# A nanobody against the copper chaperone CopZ

The surface of CopZ that this nanobody covered was mostly helical: two helices and the loops leading out of them, with small and aliphatic side chains bordered by charged ones. CopZ is a small bacterial protein that carries copper within the cell.

Target sequence: MKTSEIKIKGMSCNHCVASIQKALSALEGVKSVDVSLENEMATVEYDEAKTEESIFKNVIDDIGFEAV

Starting nanobody: QVQLQESGGGTVQPGGSLKLSCSAAPEIAFFIRHMGWFRQAPGQEREFVAGISLKYGTAYYADSVKGRFTISRDNAMNAVYLQMNSVKAEDTAVYYCAAAAEKGSPFEEEDYDYWGQGTQVTVSS

Predicted structure:
């Protein structure tokens, strides 16, 4: 299990947080997701044999935000 | 004018398998960012089943189908497929293909711009 912290630009509302959290949580290999509006960050705990951080950044891009 | 064409619906026994296909018309294929499947059982609201990013190939699943269904894409054919395995009676529904031209949530039906006519899947013994 690994943890990634991904900074997210453009996240300004609770609806944005819910969308990102739901999408990342739906990925195979993701154990937990915490999206913080205050910290502008997603914290993802995942199985590194099944997924990787680049996939999380792709998800954030698809939803309409910028992952750093 | 048919912008999304579904196929592959039918009757399947519990525990069986079925593969659904959806192709996008060339005139919208350039604009589509992701495609997905929704389903509606009689008397119920339409619900998300699976979605896939056409850019990245990232797949998303509803909890109720995770581990049993697989969504895949064929960008050369402008198509997506839903492989339904280990089907259950509760999978009986009309399945709708959908496509989104803009960034947005794969789970929200209001974020999808194009919809197919639906194909019936019936799980019965």

Residues are numbered sequentially along each chain, without an antibody numbering scheme. All structures and binding effects here were computed, not measured, and may be mistaken.

At the start, the nanobody's CDR2 lay across target A23, L27, N58 and V59 and made polar contacts with target D61 and D62. CDR3 reached target K22, A23 and A26 on one side and D61 to G64 on the other. Each variant was compared with the parent, the best design up to that point, and all replacements were in the nanobody.

## 1. R33N/T58I

R33N/T58I was predicted to bind better and became the parent. In CDR2, T58 had only grazed target L27, I55, N58 and V59, whereas isoleucine settled against I55, N58 and V59. Trading a hydroxyl for more hydrocarbon plausibly suited this largely nonpolar patch. In CDR1, R33 had made no lasting contact, and asparagine just reached target D62. Neither replacement was tested alone, so the credit could not be divided.

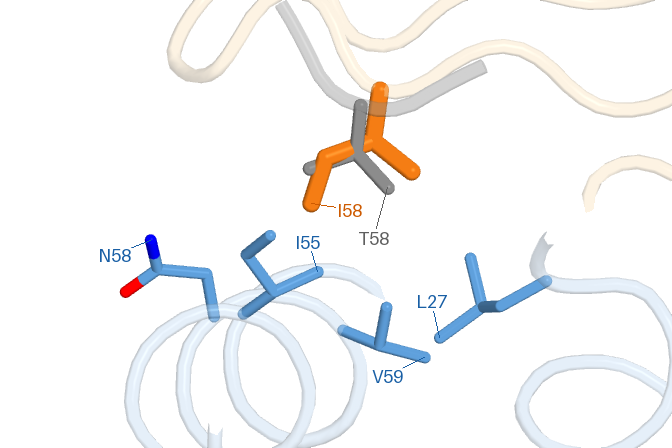
T58I beside target L27, I55, N58 and V59, with the old side chain gray, the new one orange and target residues blue. In every panel, a dashed line is a polar contact in that particular model; the text follows the consensus of the predictions, so the two can differ.

## 2. N33M/Y56D/Y60R

N33M/Y56D/Y60R was predicted to bind far worse. No reliable complex emerged, so only the old contacts offered clues. N33 had been near target D62, Y56 had rested on target N58, D61 and D62, and Y60 had touched target A23. Aspartate at 56 may have been repelled by the acidic pair, and arginine at 60 may have brought charge onto a nonpolar surface.

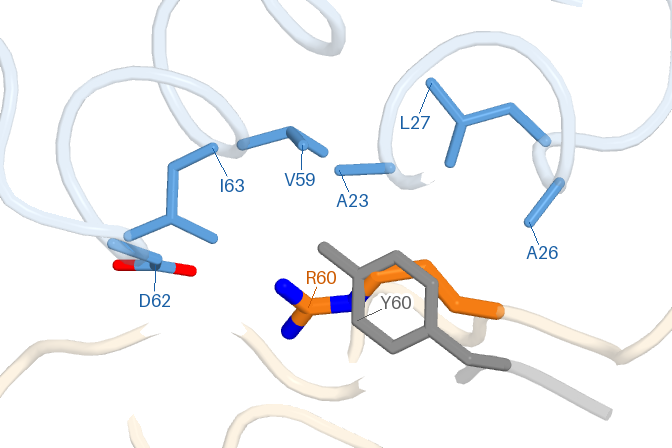
Y60R with target A23, A26, L27, V59, D62 and I63.

## 3. N33T/Y56K/I58Y

Predicted binding was far worse for N33T/Y56K/I58Y, which could not be placed on the target with confidence. Although lysine at 56 might have complemented target D61 and D62, it removed the ring that had lain against them. Tyrosine may also have been too bulky for the space I58 filled beside target I55 and V59. The role of the CDR1 threonine was unclear.

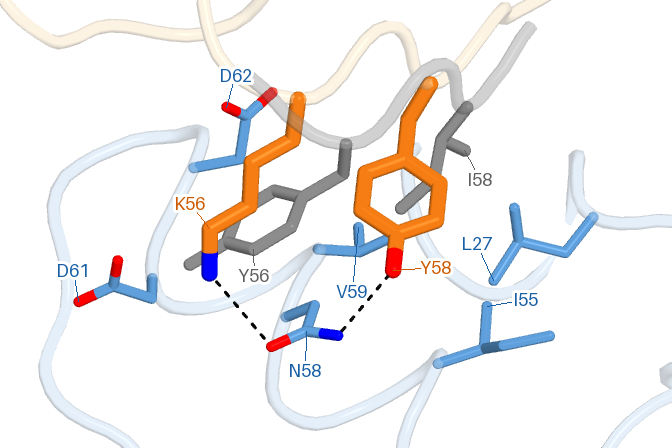
I58Y and Y56K with target L27, I55, N58, V59, D61 and D62.

## 4. F31R/G104R/S105A

F31R/G104R/S105A left predicted binding about the same, and the parent stayed. Position 31 in CDR1 was clear of the target with either residue. In CDR3, arginine at 104 gave up glycine's backbone hydrogen bond to target D62 and only brushed D62 and I63, while A105 lightly touched target S19 and I63. Binder N33 gained a hydrogen bond to the D62 backbone, perhaps in compensation, and binder K103 traded packing against target D61 for I63.

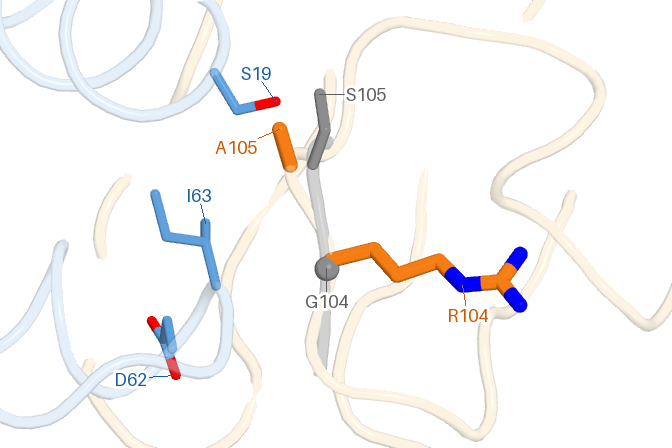
G104R and S105A with target S19, D62 and I63.

## 5. Y60Q

The single CDR2 replacement Y60Q was predicted to bind worse. Tyrosine had rested against target A23; glutamine instead hydrogen-bonded to its backbone and leaned on target A26. Framework residues Y61 and K66 also gained hydrogen bonds to the backbone of target A26 and S25. These additions did not rescue the variant, suggesting that a flat ring served this site better than a flexible amide.

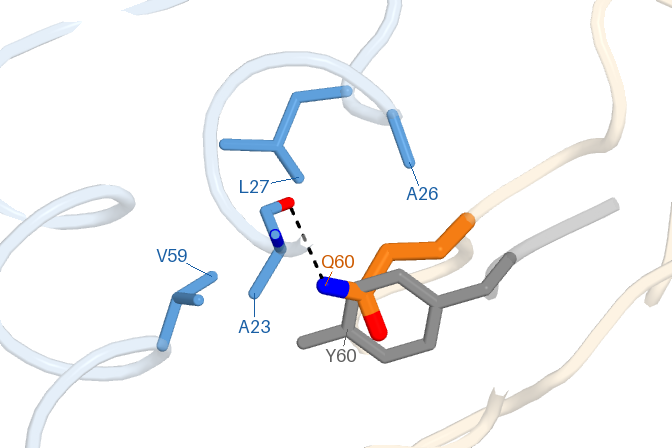
Y60Q with target A23, A26, L27 and V59.

## 6. F107L

With F107L alone, the nanobody was predicted to bind better, and this became the parent. The CDR3 phenylalanine had contacted target K22 and A23, and leucine covered A26 as well. Binder Y60 also reached A26, while binder Y61 and K66 bonded to the backbone of target A26 and S25. The smaller, branched side chain probably fitted the alanine-rich helix face more closely and let its neighbors settle.

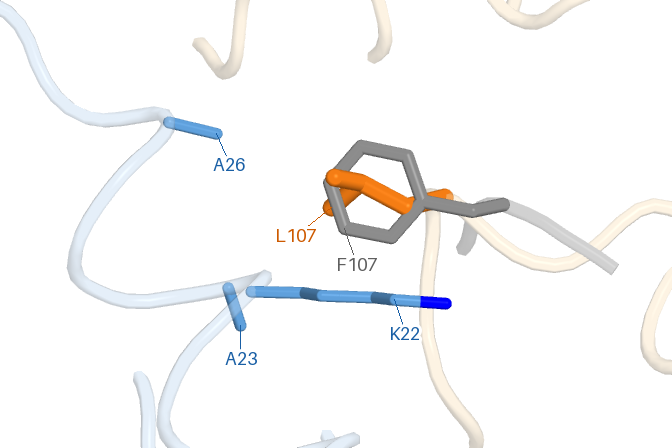
F107L with target K22, A23 and A26.

## 7. S53T/S105A

S53T/S105A was predicted to bind far worse. Threonine in CDR2 kept serine's hydrogen bond to target D62 and pressed against that residue, while A105 made only glancing contacts. Farther along, binder I58 lost target I55, binder Y60 lost target V59, and binder Y61 lost its bond to target A26. Since S105A had been part of a neutral change in variant 4, the likelier cause was threonine's extra methyl group shifting CDR2.

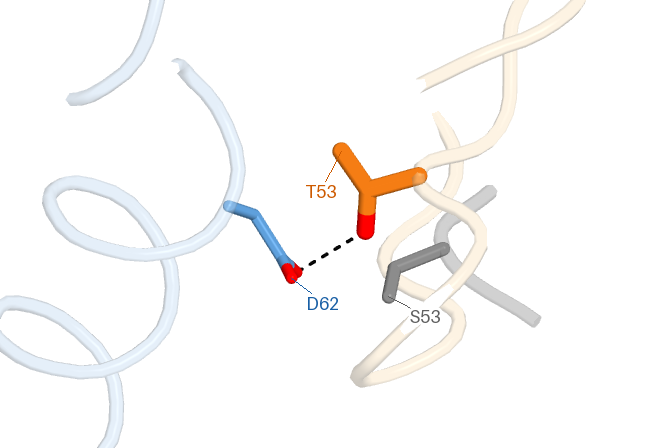
S53T beside target D62.

## 8. Y56H/G104L/S105T

For Y56H/G104L/S105T, the prediction was worse binding. Histidine still lay against target N58 and D62, but its hydrogen bond went to D62 where tyrosine's had gone to D61. Leucine at 104 lost the backbone bond to target D62. T105 gained a hydrogen bond and packing with target S19, yet binder L107 lost target A23. CDR3 may have shifted unfavorably, though no replacement could be singled out.

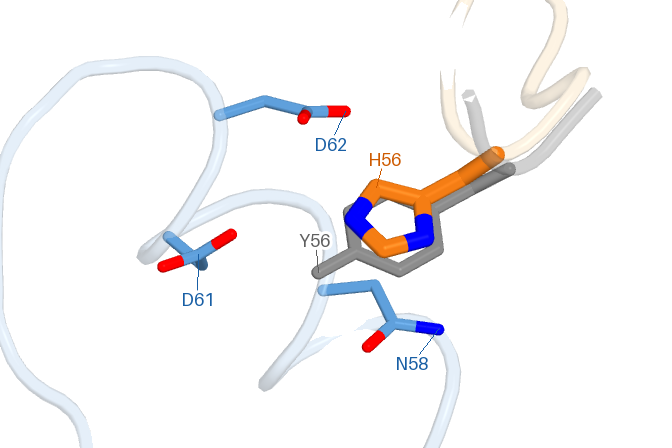
Y56H with target N58, D61 and D62.

## 9. Y60A

Y60A was predicted to bind far worse. In this parent the tyrosine spanned target A23, A26, L27 and V59, linking both helices, and alanine retained only A26. With no other replacement involved, this was direct evidence that the side chain mattered, most likely because it covered the nonpolar surface between the helices.

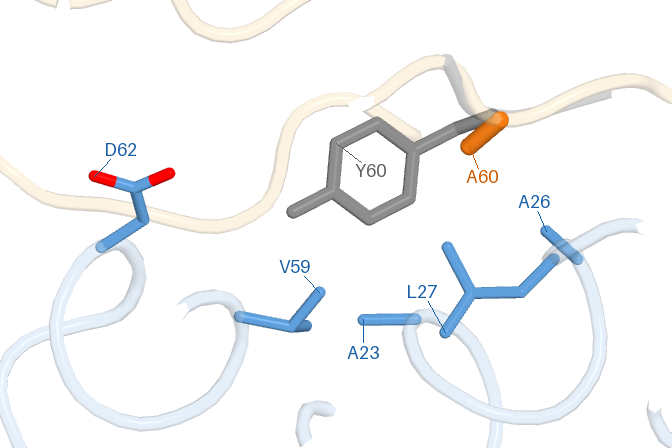
Y60A with target A23, A26, L27, V59 and D62.

## 10. Y56N/G104L/L107D

The combination Y56N/G104L/L107D was predicted to bind far worse. Asparagine hydrogen-bonded to target D62 but lost all of tyrosine's packing, and L104 lacked the backbone bond to D62. Aspartate at 107 formed a salt bridge with target K22 while abandoning A23 and A26. Binder K55 gained a salt bridge to target D62 as binder K103 lost its own to D61. Exposed charge pairs apparently could not repay the lost packing.

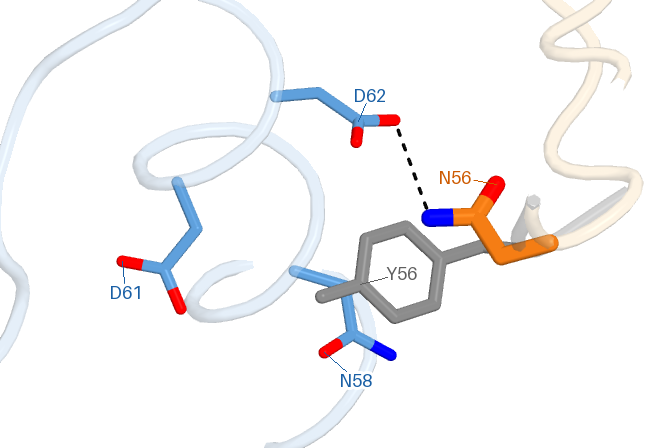
Y56N with target N58, D61 and D62.

## 11. G104R/S105A

G104R/S105A made no appreciable difference to predicted binding and was not kept. As in variant 4, arginine lost the backbone bond to target D62 and formed no salt bridge in return. Position 105 still only skimmed target I63. Binder H34 picked up a hydrogen bond to D62, suggesting again that other residues could satisfy this aspartate.

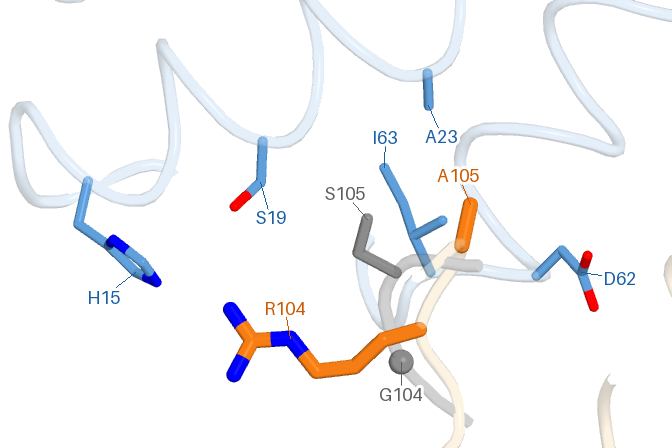
G104R and S105A with target H15, S19, A23, D62 and I63.

## 12. Y56H/A101L/D111Y

Y56H/A101L/D111Y was predicted to bind better and was carried forward as the parent. Histidine kept only target N58 from tyrosine's contacts, and neither CDR3 replacement touched the target consistently. Binder H34 came to rest against target D62, and binder G104 gained a backbone bond with target I63, while binder K55 lost its salt bridge to target D61. The contacts did not clearly explain the gain. A change in CDR3 shape, or one fewer negative charge near an acidic surface, may have helped.

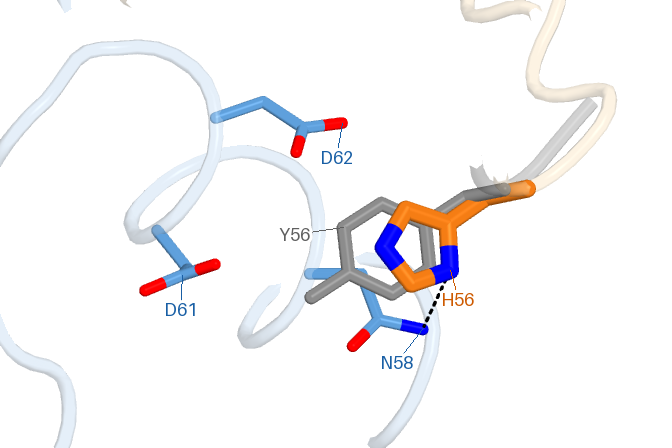
Y56H with target N58, D61 and D62.

## 13. H56K/S105E/L107V

Worse binding was predicted for H56K/S105E/L107V. Lysine made salt bridges with target D61 and D62, and glutamate hydrogen-bonded to target H15 and S19. However, the shorter valine touched only target K22, losing A23 and A26, and binder G104 lost its backbone bond with target I63. As in variant 10, new polar contacts seemed a poor exchange for coverage of the helix alanines.

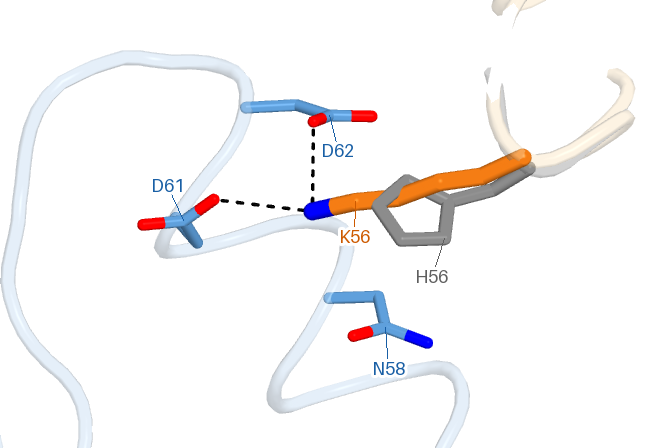
H56K with target N58, D61 and D62.

## 14. A100L/S105T

A100L/S105T was predicted to bind worse. Position 100 stayed off the target, and threonine brushed target S19 and I63 just as serine had. Next door, binder G104 lost its backbone bonds with target D62 and I63. A β-branched residue at 105 may have constrained the loop, although this pair could not exclude a contribution from L100.

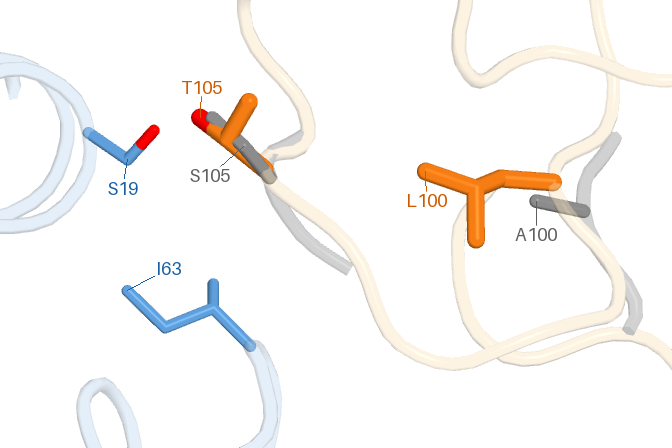
S105T and A100L with target S19 and I63.

## 15. F31R

Predicted binding was essentially unchanged by F31R, so the parent was retained. Neither phenylalanine nor arginine made a persistent contact with the target. Tolerance of so different a side chain agreed with variant 4 and suggested that this CDR1 position lay outside the interface.

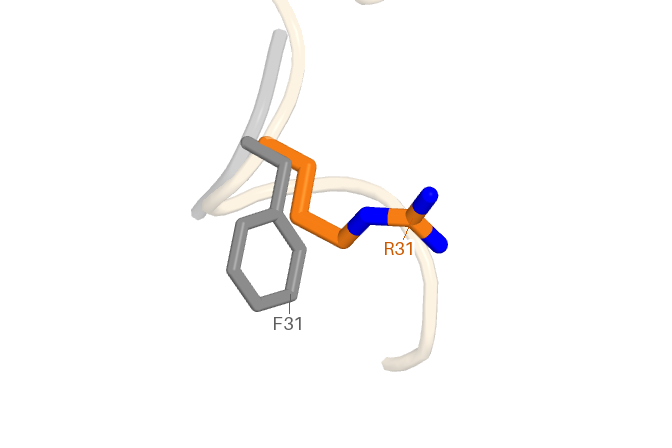
F31R, with no target residue close enough to be drawn.

## 16. L54M/G104L/S105T

L54M/G104L/S105T was predicted to bind worse. Position 54 in CDR2 engaged the target with neither side chain. L104 replaced the backbone bonds to target D62 and I63 with slight contact, and T105 remained peripheral. Binder K55 regained its salt bridge with target D61, and binder Y111 hydrogen-bonded to target H15, without saving the variant. S105T was shared with variants 8 and 14, making it a suspect, though it was never isolated.

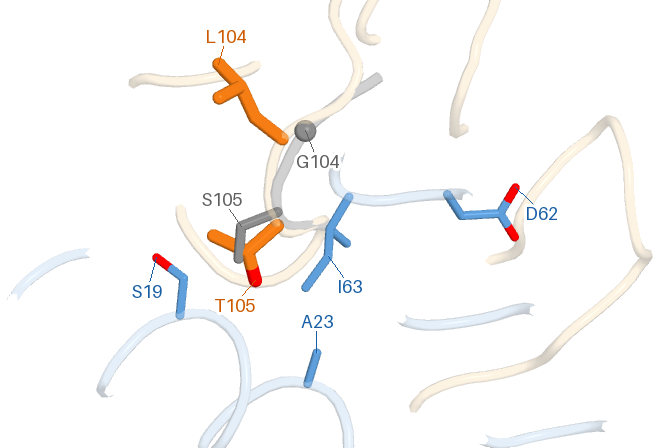
G104L and S105T with target S19, A23, D62 and I63.

## 17. A100L/G104L/D113N

A100L/G104L/D113N was predicted to bind better and replaced the parent. Positions 100 and 113 stayed away from the target, and L104 again gave up the backbone bonds to target D62 and I63. Binder Y111 gained a hydrogen bond to target H15, while binder K103 lost its contacts with target G64 and the D61 backbone. These contacts left the gain unexplained; removing another negative charge may have contributed. Both leucines had appeared in poorer variants with S105T, which strengthened the suspicion against that threonine.

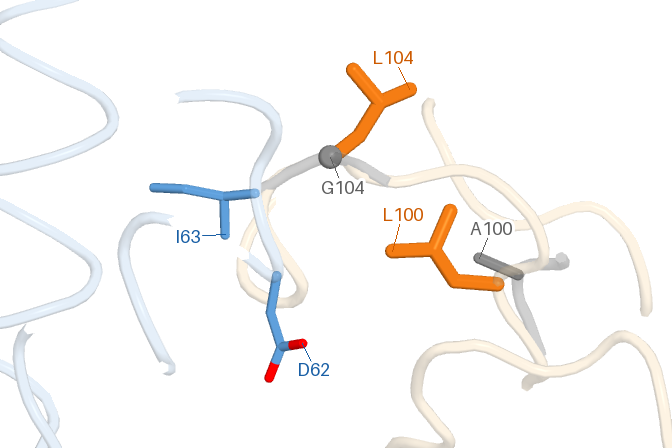
G104L and A100L with target D62 and I63.

## 18. Y60H

With Y60H, predicted binding held about level, and tyrosine was kept. Histidine preserved the packing against target A23, A26, L27 and V59 and added a hydrogen bond to the A23 backbone. Binder K55 and K103 regained polar contacts with target D61. Set beside glutamine and alanine, this result suggested that the site needed a ring but not specifically tyrosine.

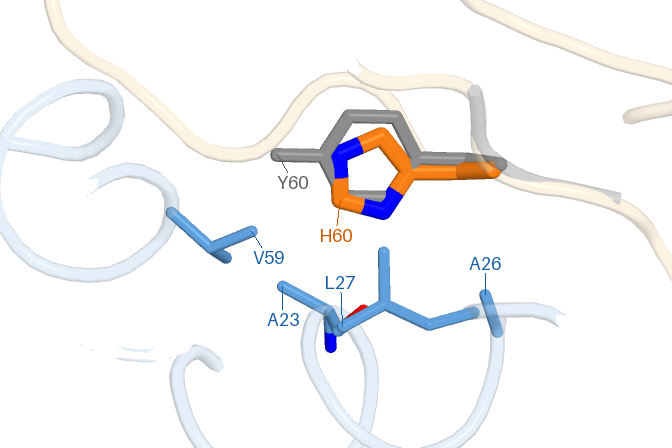
Y60H with target A23, A26, L27 and V59.

## 19. N33Y/S53I/L107Y

N33Y/S53I/L107Y was predicted to bind far worse, and no dependable binding arrangement was found. N33 and S53 had both hydrogen-bonded to target D62, and L107 had sat against target K22 and A26. Isoleucine could not supply serine's hydroxyl, and the tyrosines may have crowded sites that suited smaller residues. Any of the three could have been responsible.

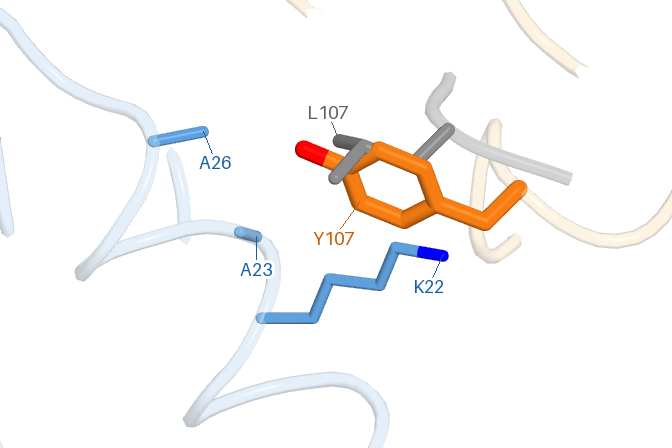
L107Y with target K22, A23 and A26.

## The best design

Variant 17 was the best overall. It was predicted to bind far better than the starting nanobody, with a confidently modelled interface, and carried R33N/Y56H/T58I/A100L/A101L/G104L/F107L/D111Y/D113N.

Final nanobody: QVQLQESGGGTVQPGGSLKLSCSAAPEIAFFINHMGWFRQAPGQEREFVAGISLKHGIAYYADSVKGRFTISRDNAMNAVYLQMNSVKAEDTAVYYCAALLEKLSPLEEEYYNYWGQGTQVTVSS

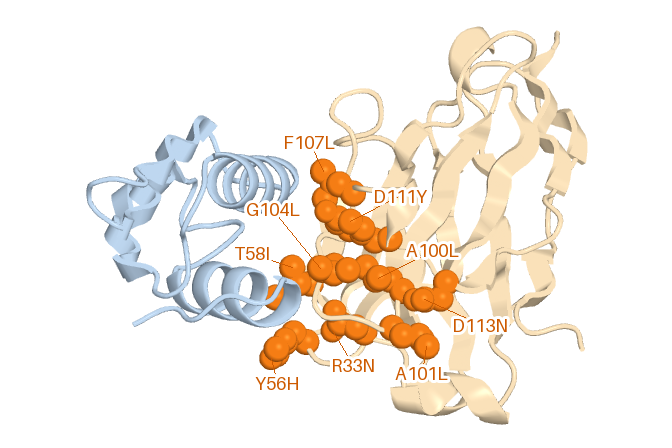
The whole final complex, with the target pale blue, the binder pale orange and side chains that differ from the start as orange spheres.

## What CopZ wants from a binder

The predictions favored close coverage of the nonpolar surface across the helices. The clearest preferences were a ring at binder position 60, tyrosine or histidine, over target A23, A26, L27 and V59, and leucine at 107 against target K22 and A26. Isoleucine at 58 suited target I55, N58 and V59, though it was never tested alone.

At the acidic edge, the favored design surrounded target D62 with binder N33, H34, S53 and H56, and paired binder K103 with target D61. A small hydroxyl at 53 and a ring at 56 appeared safest. Around the rim, binder framework residues Y61, K66 and G67 held target S25, A26 and E28, while binder E108 paired with target K22 and binder Y111 bonded to target H15. Position 31 was permissive, and 104 could accept large side chains despite losing its backbone bonds.

The predictions argued against alanine or glutamine at 60 and, less directly, against extra bulk at 53, threonine at 105, and shorter, charged or aromatic residues at 107. Above all, they disfavored giving up nonpolar packing to gain a hydrogen bond or salt bridge.